The target is an ESAT-6-like protein from an unclassified Paenibacillus.

Target sequence: MATSSEVYDAANQLDRIAGRLQQEADAFNRKRGSIVSAVKDLGDMSVDNDWSKAYSSMRSLVSELNKAVQNARRYGDQLLSQEQAQRRQRA

Starting minibinder sequence: MSARERRRRLLRLFRNELREIEDRMFGGVDDDDDDDDGDDVRRERRKAKSAFRKVIDRLERLAERA

Predicted structure:
């Protein structure tokens, strides 16, 4: 059974991962204009569509990670309350 | 240097930069070890990785055609 401290540590690690992925998604999206411009005269609409879909999927991943962080912290709060109640029973 | 050659070099530069982003975002740990389809984070990670790879493959094909 995990302690509240272990759960908070996992949540903080997930939060750092989500932040890193958000930065990478933003860097990826900043390149979109340059790539579309580079292939404009080829008439290829597939690059822009694939780019939009990839960026949307990256944002969905970050959103799910943020939800997991919030849920983990909520679980940590529940464990902390139980741990504090147990300490009072033993005192 | 020709416009066609410049475009080819630019597309390959972007492909290489995207490969580096892919490694930072999805590389390292093999996610096949967690075969639980109920995990929303893992499923979204697989979707994002697949969509990202399609962009990389598209850039490579365009660079070959340039």
């Amino acid at each position: 059974m995990a302690t509240s401290s272990e759960v908070y540590d996992a949540a903080n690690q997930l939060d750092r991962i989500a932040g890193r992925l958000q930065q990478e998604a933003d860097a990826f999206n900043r390149k979109r204009g340059s790539i579309v411009s580079a292939v404009k005269d080829l008439g290829d609409m597939s690059v822009d569509n694939d780019w939009s879909k990839a960026y949307s999927s990256m944002r969905s991943l970050v959103s799910e990670l943020n939800k997991a962080v919030q849920n983990a912290r909520r679980y940590g709060d529940q464990l902390l309350s139980q741990e504090q109640a147990q300490r009072r029973q033993r005192a | 240097m020709s416009a066609r050659e410049r475009r080819r070099r630019l597309l390959r530069l972007f492909r290489n930069e995207l490969r580096e982003i892919e490694d930072r975002m999805f590389g390292g740990v093999d996610d096949d070890d967690d075969d639980d389809d109920g995990d929303d984070v893992r499923r979204e990670r697989r979707k994002a990785k697949s969509a990202f790879r399609k962009v990389i493959d598209r850039l490579e094909r365009l660079a070959e055609r340039a």

All structures and outcomes here are computed, not measured, and real binding may differ.

The first round pairs Arg24His with Leu59Tyr in the binder, and is predicted to reduce binding. Binder Arg24 originally forms a salt bridge with target Glu24, while Leu59 rests against target Ile35. Histidine is mostly uncharged and tyrosine is bulkier than leucine, so either could be responsible, but the variant cannot be placed reliably. The starting design remains the parent, the design on which edits are made.

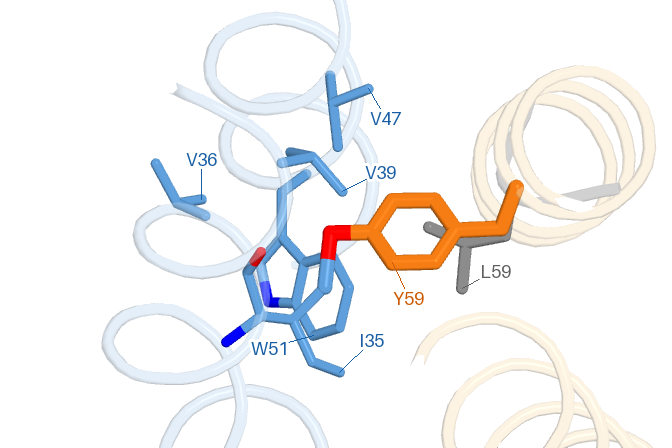
Leu59Tyr, with the old side chain gray, the new one orange, and target Ile35, Val36, Val39, Val47 and Trp51 blue. Throughout, dashed lines are the polar contacts of just the one model drawn; only those that persist from model to model count as bonds in the text.

In the Glu17Asp and Asp40Glu variant, predicted recognition of the target about equals the parent's. The shorter Asp17 keeps the salt bridge to target Lys31 but no longer packs against it, and Glu40 still puts a negative charge near target Glu64. Both edits preserve charge, which may be why little changes. Neither is kept.

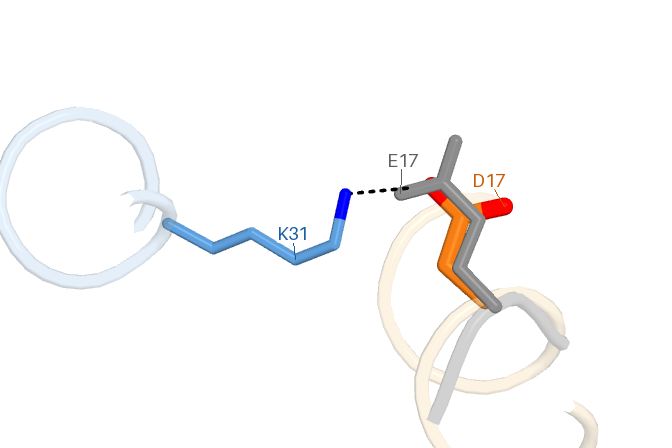
Glu17Asp beside target Lys31.

For Leu11Gly, Glu44Phe and Leu59Met, the model predicts impaired binding. In the parent, these positions touch target Val39, Leu61 with Glu64, and Ile35, respectively. The variant has no dependable pose to compare. Glycine removes a side chain and tends to destabilize helices, making it a plausible but unproven cause.

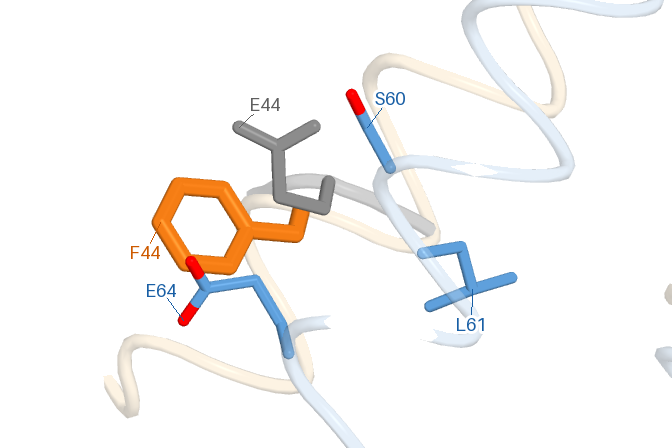
Glu44Phe laid onto the parent's pose, with target Ser60, Leu61 and Glu64.

Next come Phe14Asn, Leu18Lys and Leu59Trp, expected to bind more loosely than the parent. Binder Phe14 and Leu59 cover target Ile35, and binder Leu18 meets target Phe28 and Trp51. Polar or oversized replacements probably suit this hydrophobic patch poorly, although the model settles on no clear arrangement.

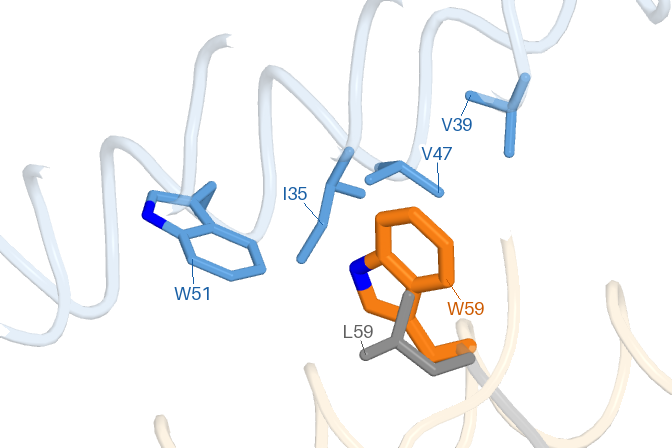
Leu59Trp laid onto the parent's pose, with target Ile35, Val39, Val47 and Trp51.

In this binder, Phe14Tyr with Val55Ile is predicted to boost binding greatly. Both positions keep their partners: target Ser34 and Ile35 for Tyr14, and target Phe28, Asp50 and Trp51 for Ile55. Nearby, binder Leu18 gains target Ile35 and binder Ile21 gains target Lys31, though binder Arg58 loses its salt bridge to target Asp50. An added hydroxyl and one more carbon may make an existing fit snugger. This variant becomes the parent.

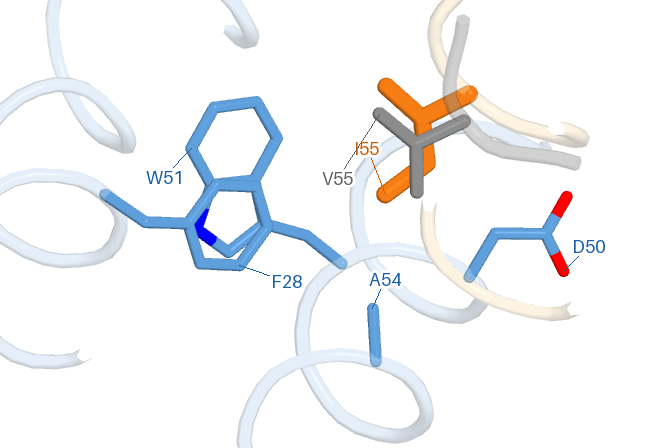
Val55Ile among target Phe28, Asp50, Trp51 and Ala54.

With Val41Gln, Arg45Ile and Leu62Lys, modelled recognition is far poorer than in the parent. Gln41 keeps target Leu65 but loses target Glu64, and Ile45 stays on target Leu61. Lys62 remains beside target Asp44 but gives up leucine's contact with target Val39. Binder Ile55 also leaves target Phe28, so lost hydrophobic packing may outweigh the polar contacts that binder Arg58 gains.

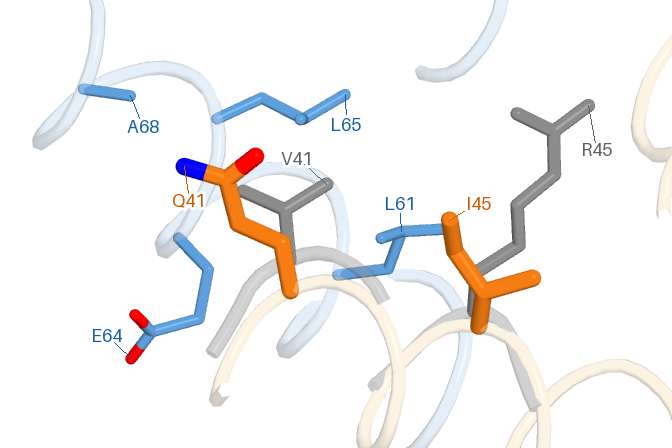
Val41Gln and Arg45Ile with target Leu61, Glu64, Leu65 and Ala68.

The prediction for Ala48Tyr, Lys54Arg and Leu62Met is severely impaired binding. The parent's small Ala48 lies against target Ser57 and Met58, where a tyrosine ring may not fit. The other edits are chemically milder, but affect a salt bridge to target Asp50 and packing against target Val39 and Asp44. Without a trustworthy pose, the cause stays open.

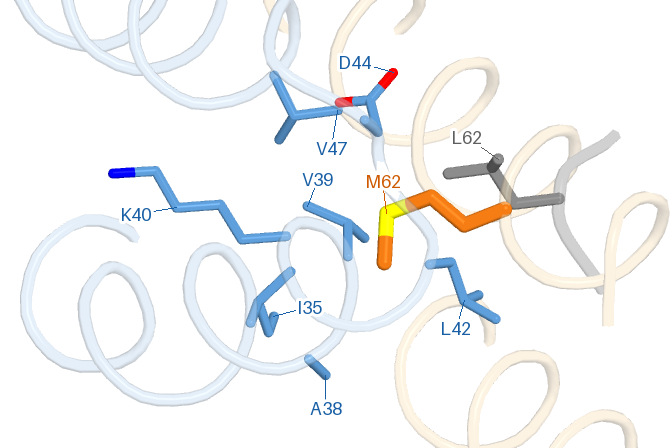
Leu62Met laid onto the parent's pose, with target Ile35, Ala38, Val39, Lys40, Leu42, Asp44 and Val47.

The next round brings Arg7Lys, Ala51Asp and Arg65Ala, expected to bind more tightly than the parent. Lys7 keeps target Leu42 and adds a salt bridge to target Asp41. Asp51 keeps target Ala54 and forms a hydrogen bond to target Ser57, which alanine's methyl cannot do. Position 65 has no lasting contact either way, and the salt bridge to target Asp50 passes from binder Lys54 to Arg58. The new polar pairs may explain the gain, and all three edits carry forward.

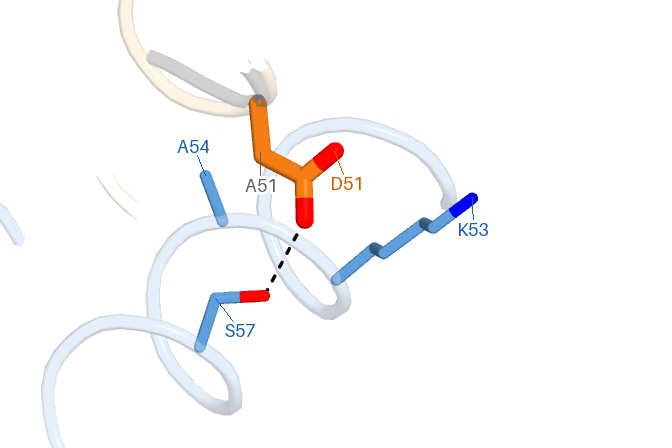
Ala51Asp with target Lys53, Ala54 and Ser57.

Together, Lys7Leu, Val41Thr and Arg58Leu are predicted to reduce binding sharply. The leucines remove salt bridges to target Asp41, Asp44 and Asp50, and the binder docks differently. Leu7 now meets target Phe28 and Met58, Leu58 meets target Leu61 and Glu64, and Thr41 moves to target Tyr75, Gln78 and Gln82. This suggests that the lost charges help hold the helices in register.

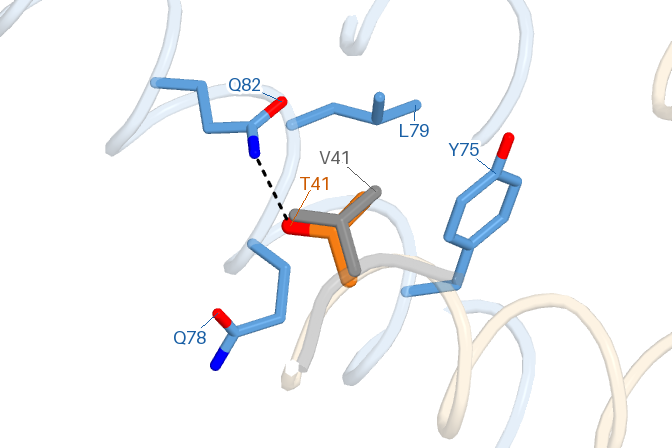
Val41Thr, with the parent laid onto the new pose, beside target Tyr75, Gln78, Leu79 and Gln82.

In the Leu10Met, Tyr14Arg and Met25Ile variant, computed recognition falls far below the parent's. Met10 makes fuller contact with target Ala38, but Arg14 loses target Ser34 and Ile25 loses target Met58. Branched isoleucine lacks methionine's reach, and arginine replaces a ring with a charged chain beside target Ile35. Either could account for the loss.

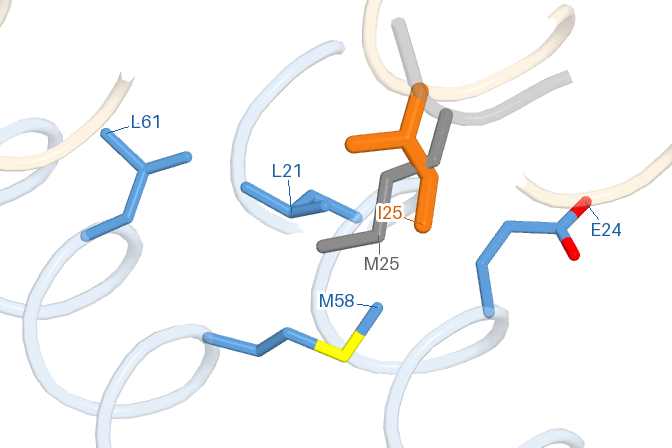
Met25Ile with target Leu21, Glu24, Met58 and Leu61.

For Glu44Lys, Arg45Leu and Phe52Leu, the model predicts improved binding. Binder Glu44 lies against another acid, target Glu64, whereas lysine forms a salt bridge with it and a hydrogen bond to target Ser60. Leu45 keeps target Leu61 and gives it a wholly nonpolar partner, while Leu52 retains target Phe28 and Met58. The charge reversal is an attractive explanation, though it is never tested alone. All three edits enter the parent.

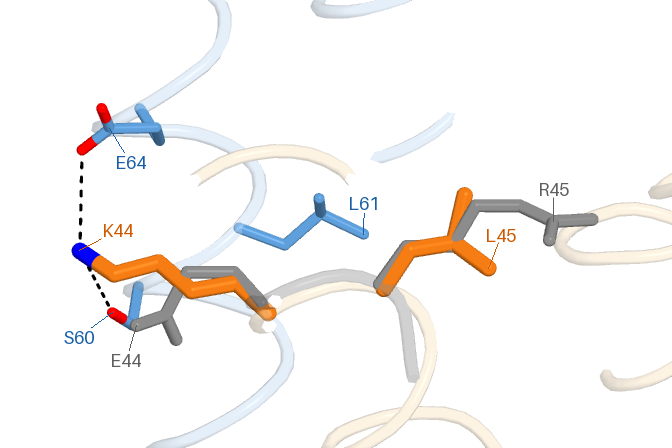
Glu44Lys and Arg45Leu with target Ser60, Leu61 and Glu64.

Tyr14Phe and Leu45Pro follow, with binding expected to be looser than the parent's. Both keep their partners, target Ser34, Ile35 and Ala38 for Phe14 and target Leu61 for Pro45, so their own contacts do not explain the result. Proline may distort the second helix, or the missing hydroxyl may matter. Elsewhere, binder Lys7 loses a hydrogen bond to the backbone of target Ala38.

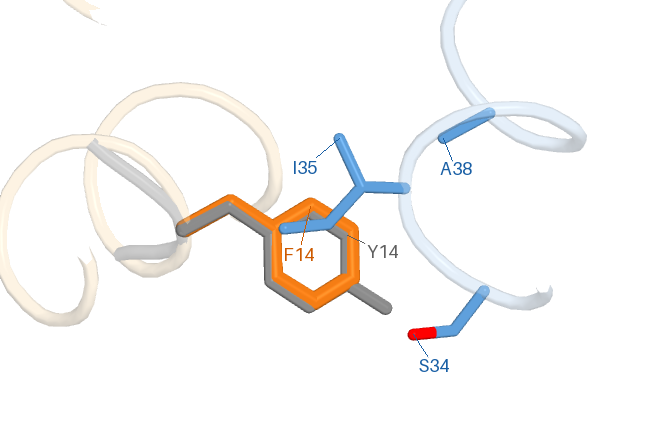
Tyr14Phe with target Ser34, Ile35 and Ala38.

In this binder, Met25Lys with Ile55Val is predicted to reduce binding greatly. Lys25 stays against target Leu21 and Glu24 but loses target Met58, as isoleucine does there. Val55 keeps target Asp50 and Trp51 but loses target Phe28. Valine does reach that ring in the starting design, so this loss probably depends on its neighbours as well as its size.

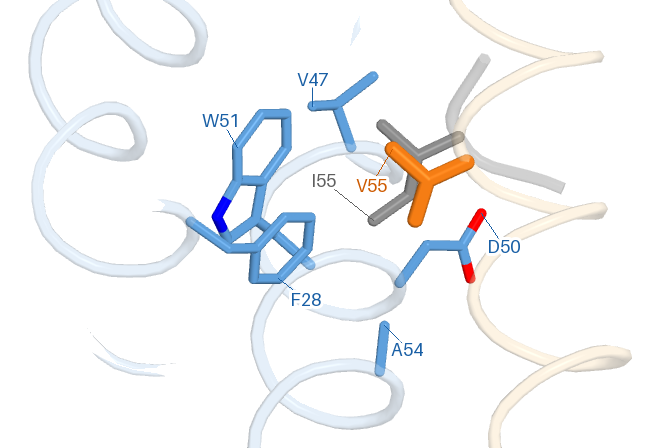
Ile55Val with target Phe28, Val47, Asp50, Trp51 and Ala54.

In the Leu10Gln and Asp40Lys variant, predicted recognition roughly matches the parent's. Position 10 only grazes target Ala38 with either side chain. Lys40 removes a like-charge pairing with target Glu64 but forms no salt bridge, perhaps because binder Lys44 already supplies one. The parent stands.

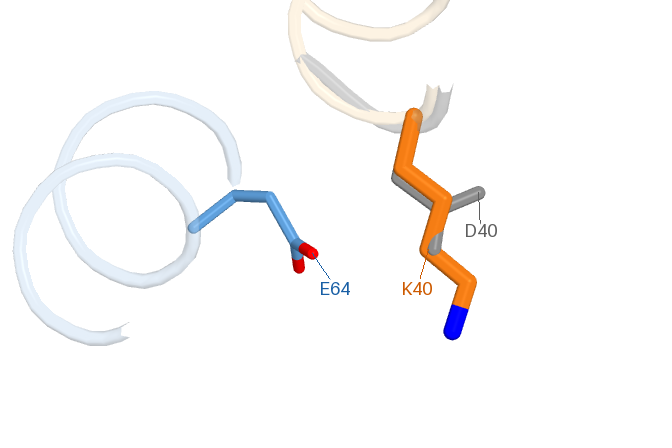
Asp40Lys beside target Glu64.

The prediction for Val41Ala, Arg53Ala and Ala66Leu is essentially unaltered binding. Ala41 only brushes target Glu64 and Leu65, which valine packs against. Position 53 has no stable partner before or after, and Leu66 gains target Leu42. A loss and a gain may cancel, or both may be minor. None of the edits is kept.

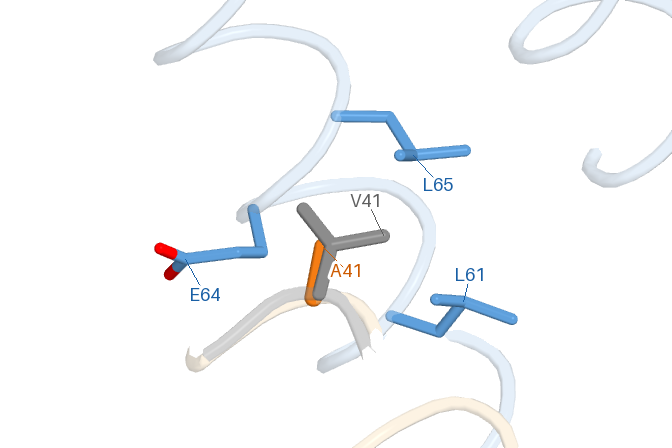
Val41Ala with target Leu61, Glu64 and Leu65.

Glu17Gln with Asp37Met is expected to be about indistinguishable from the parent. Gln17 still lies against target Lys31, with a hydrogen bond replacing the salt bridge, so a charge seems dispensable here. Binder position 37, in a loop, makes no persistent contact in either form. The parent is retained.

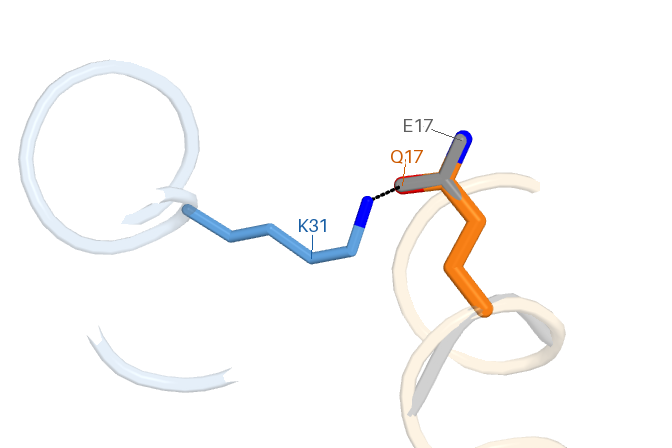
Glu17Gln beside target Lys31.

The best design carries Arg7Lys, Phe14Tyr, Glu44Lys, Arg45Leu, Ala51Asp, Phe52Leu, Val55Ile and Arg65Ala. It is predicted to bind far better than the start, with a confidently modelled interface.

Final sequence: MSARERKRRLLRLYRNELREIEDRMFGGVDDDDDDDDGDDVRRKLRKAKSDLRKIIDRLERLAEAA

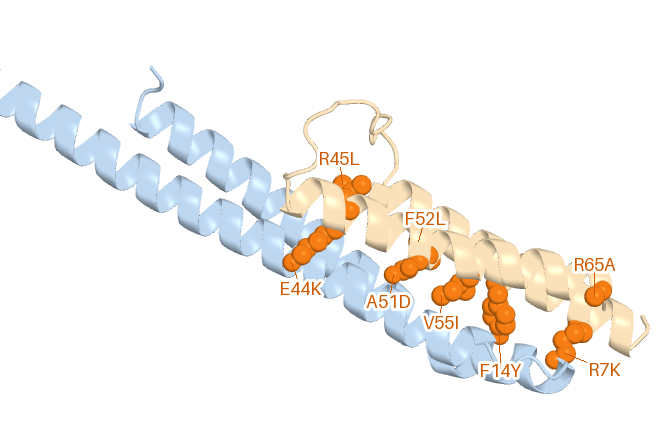
The final complex, with the target pale blue, the binder pale orange and the side chains that differ from the start as orange spheres.

The predictions favor a binder whose two helices cover target Phe28, Ile35, Trp51, Met58 and Leu61 with closely fitting, largely hydrophobic side chains. On the binder, that means aromatic Tyr14, long Met25, small Ala48, and aliphatic Leu18, Ile21, Leu45, Leu52, Ile55 and Leu59, with Leu62 covering target Val39. Around this core they favor complementary polar groups: Lys7 for target Asp41, Arg58 for target Asp44, Lys44 for target Glu64 and Ser60, and Asp51 for target Ser57. Binder positions 10, 17 and 40 appear more tolerant.

Because every round combines edits, the cautions are inferences. The predictions disfavor variants that put charges at binder positions 14, 18, 25 or 62, large rings at 48 or 59, or glycine or proline within the helices, and those that strip the positive charges from positions 7 and 58.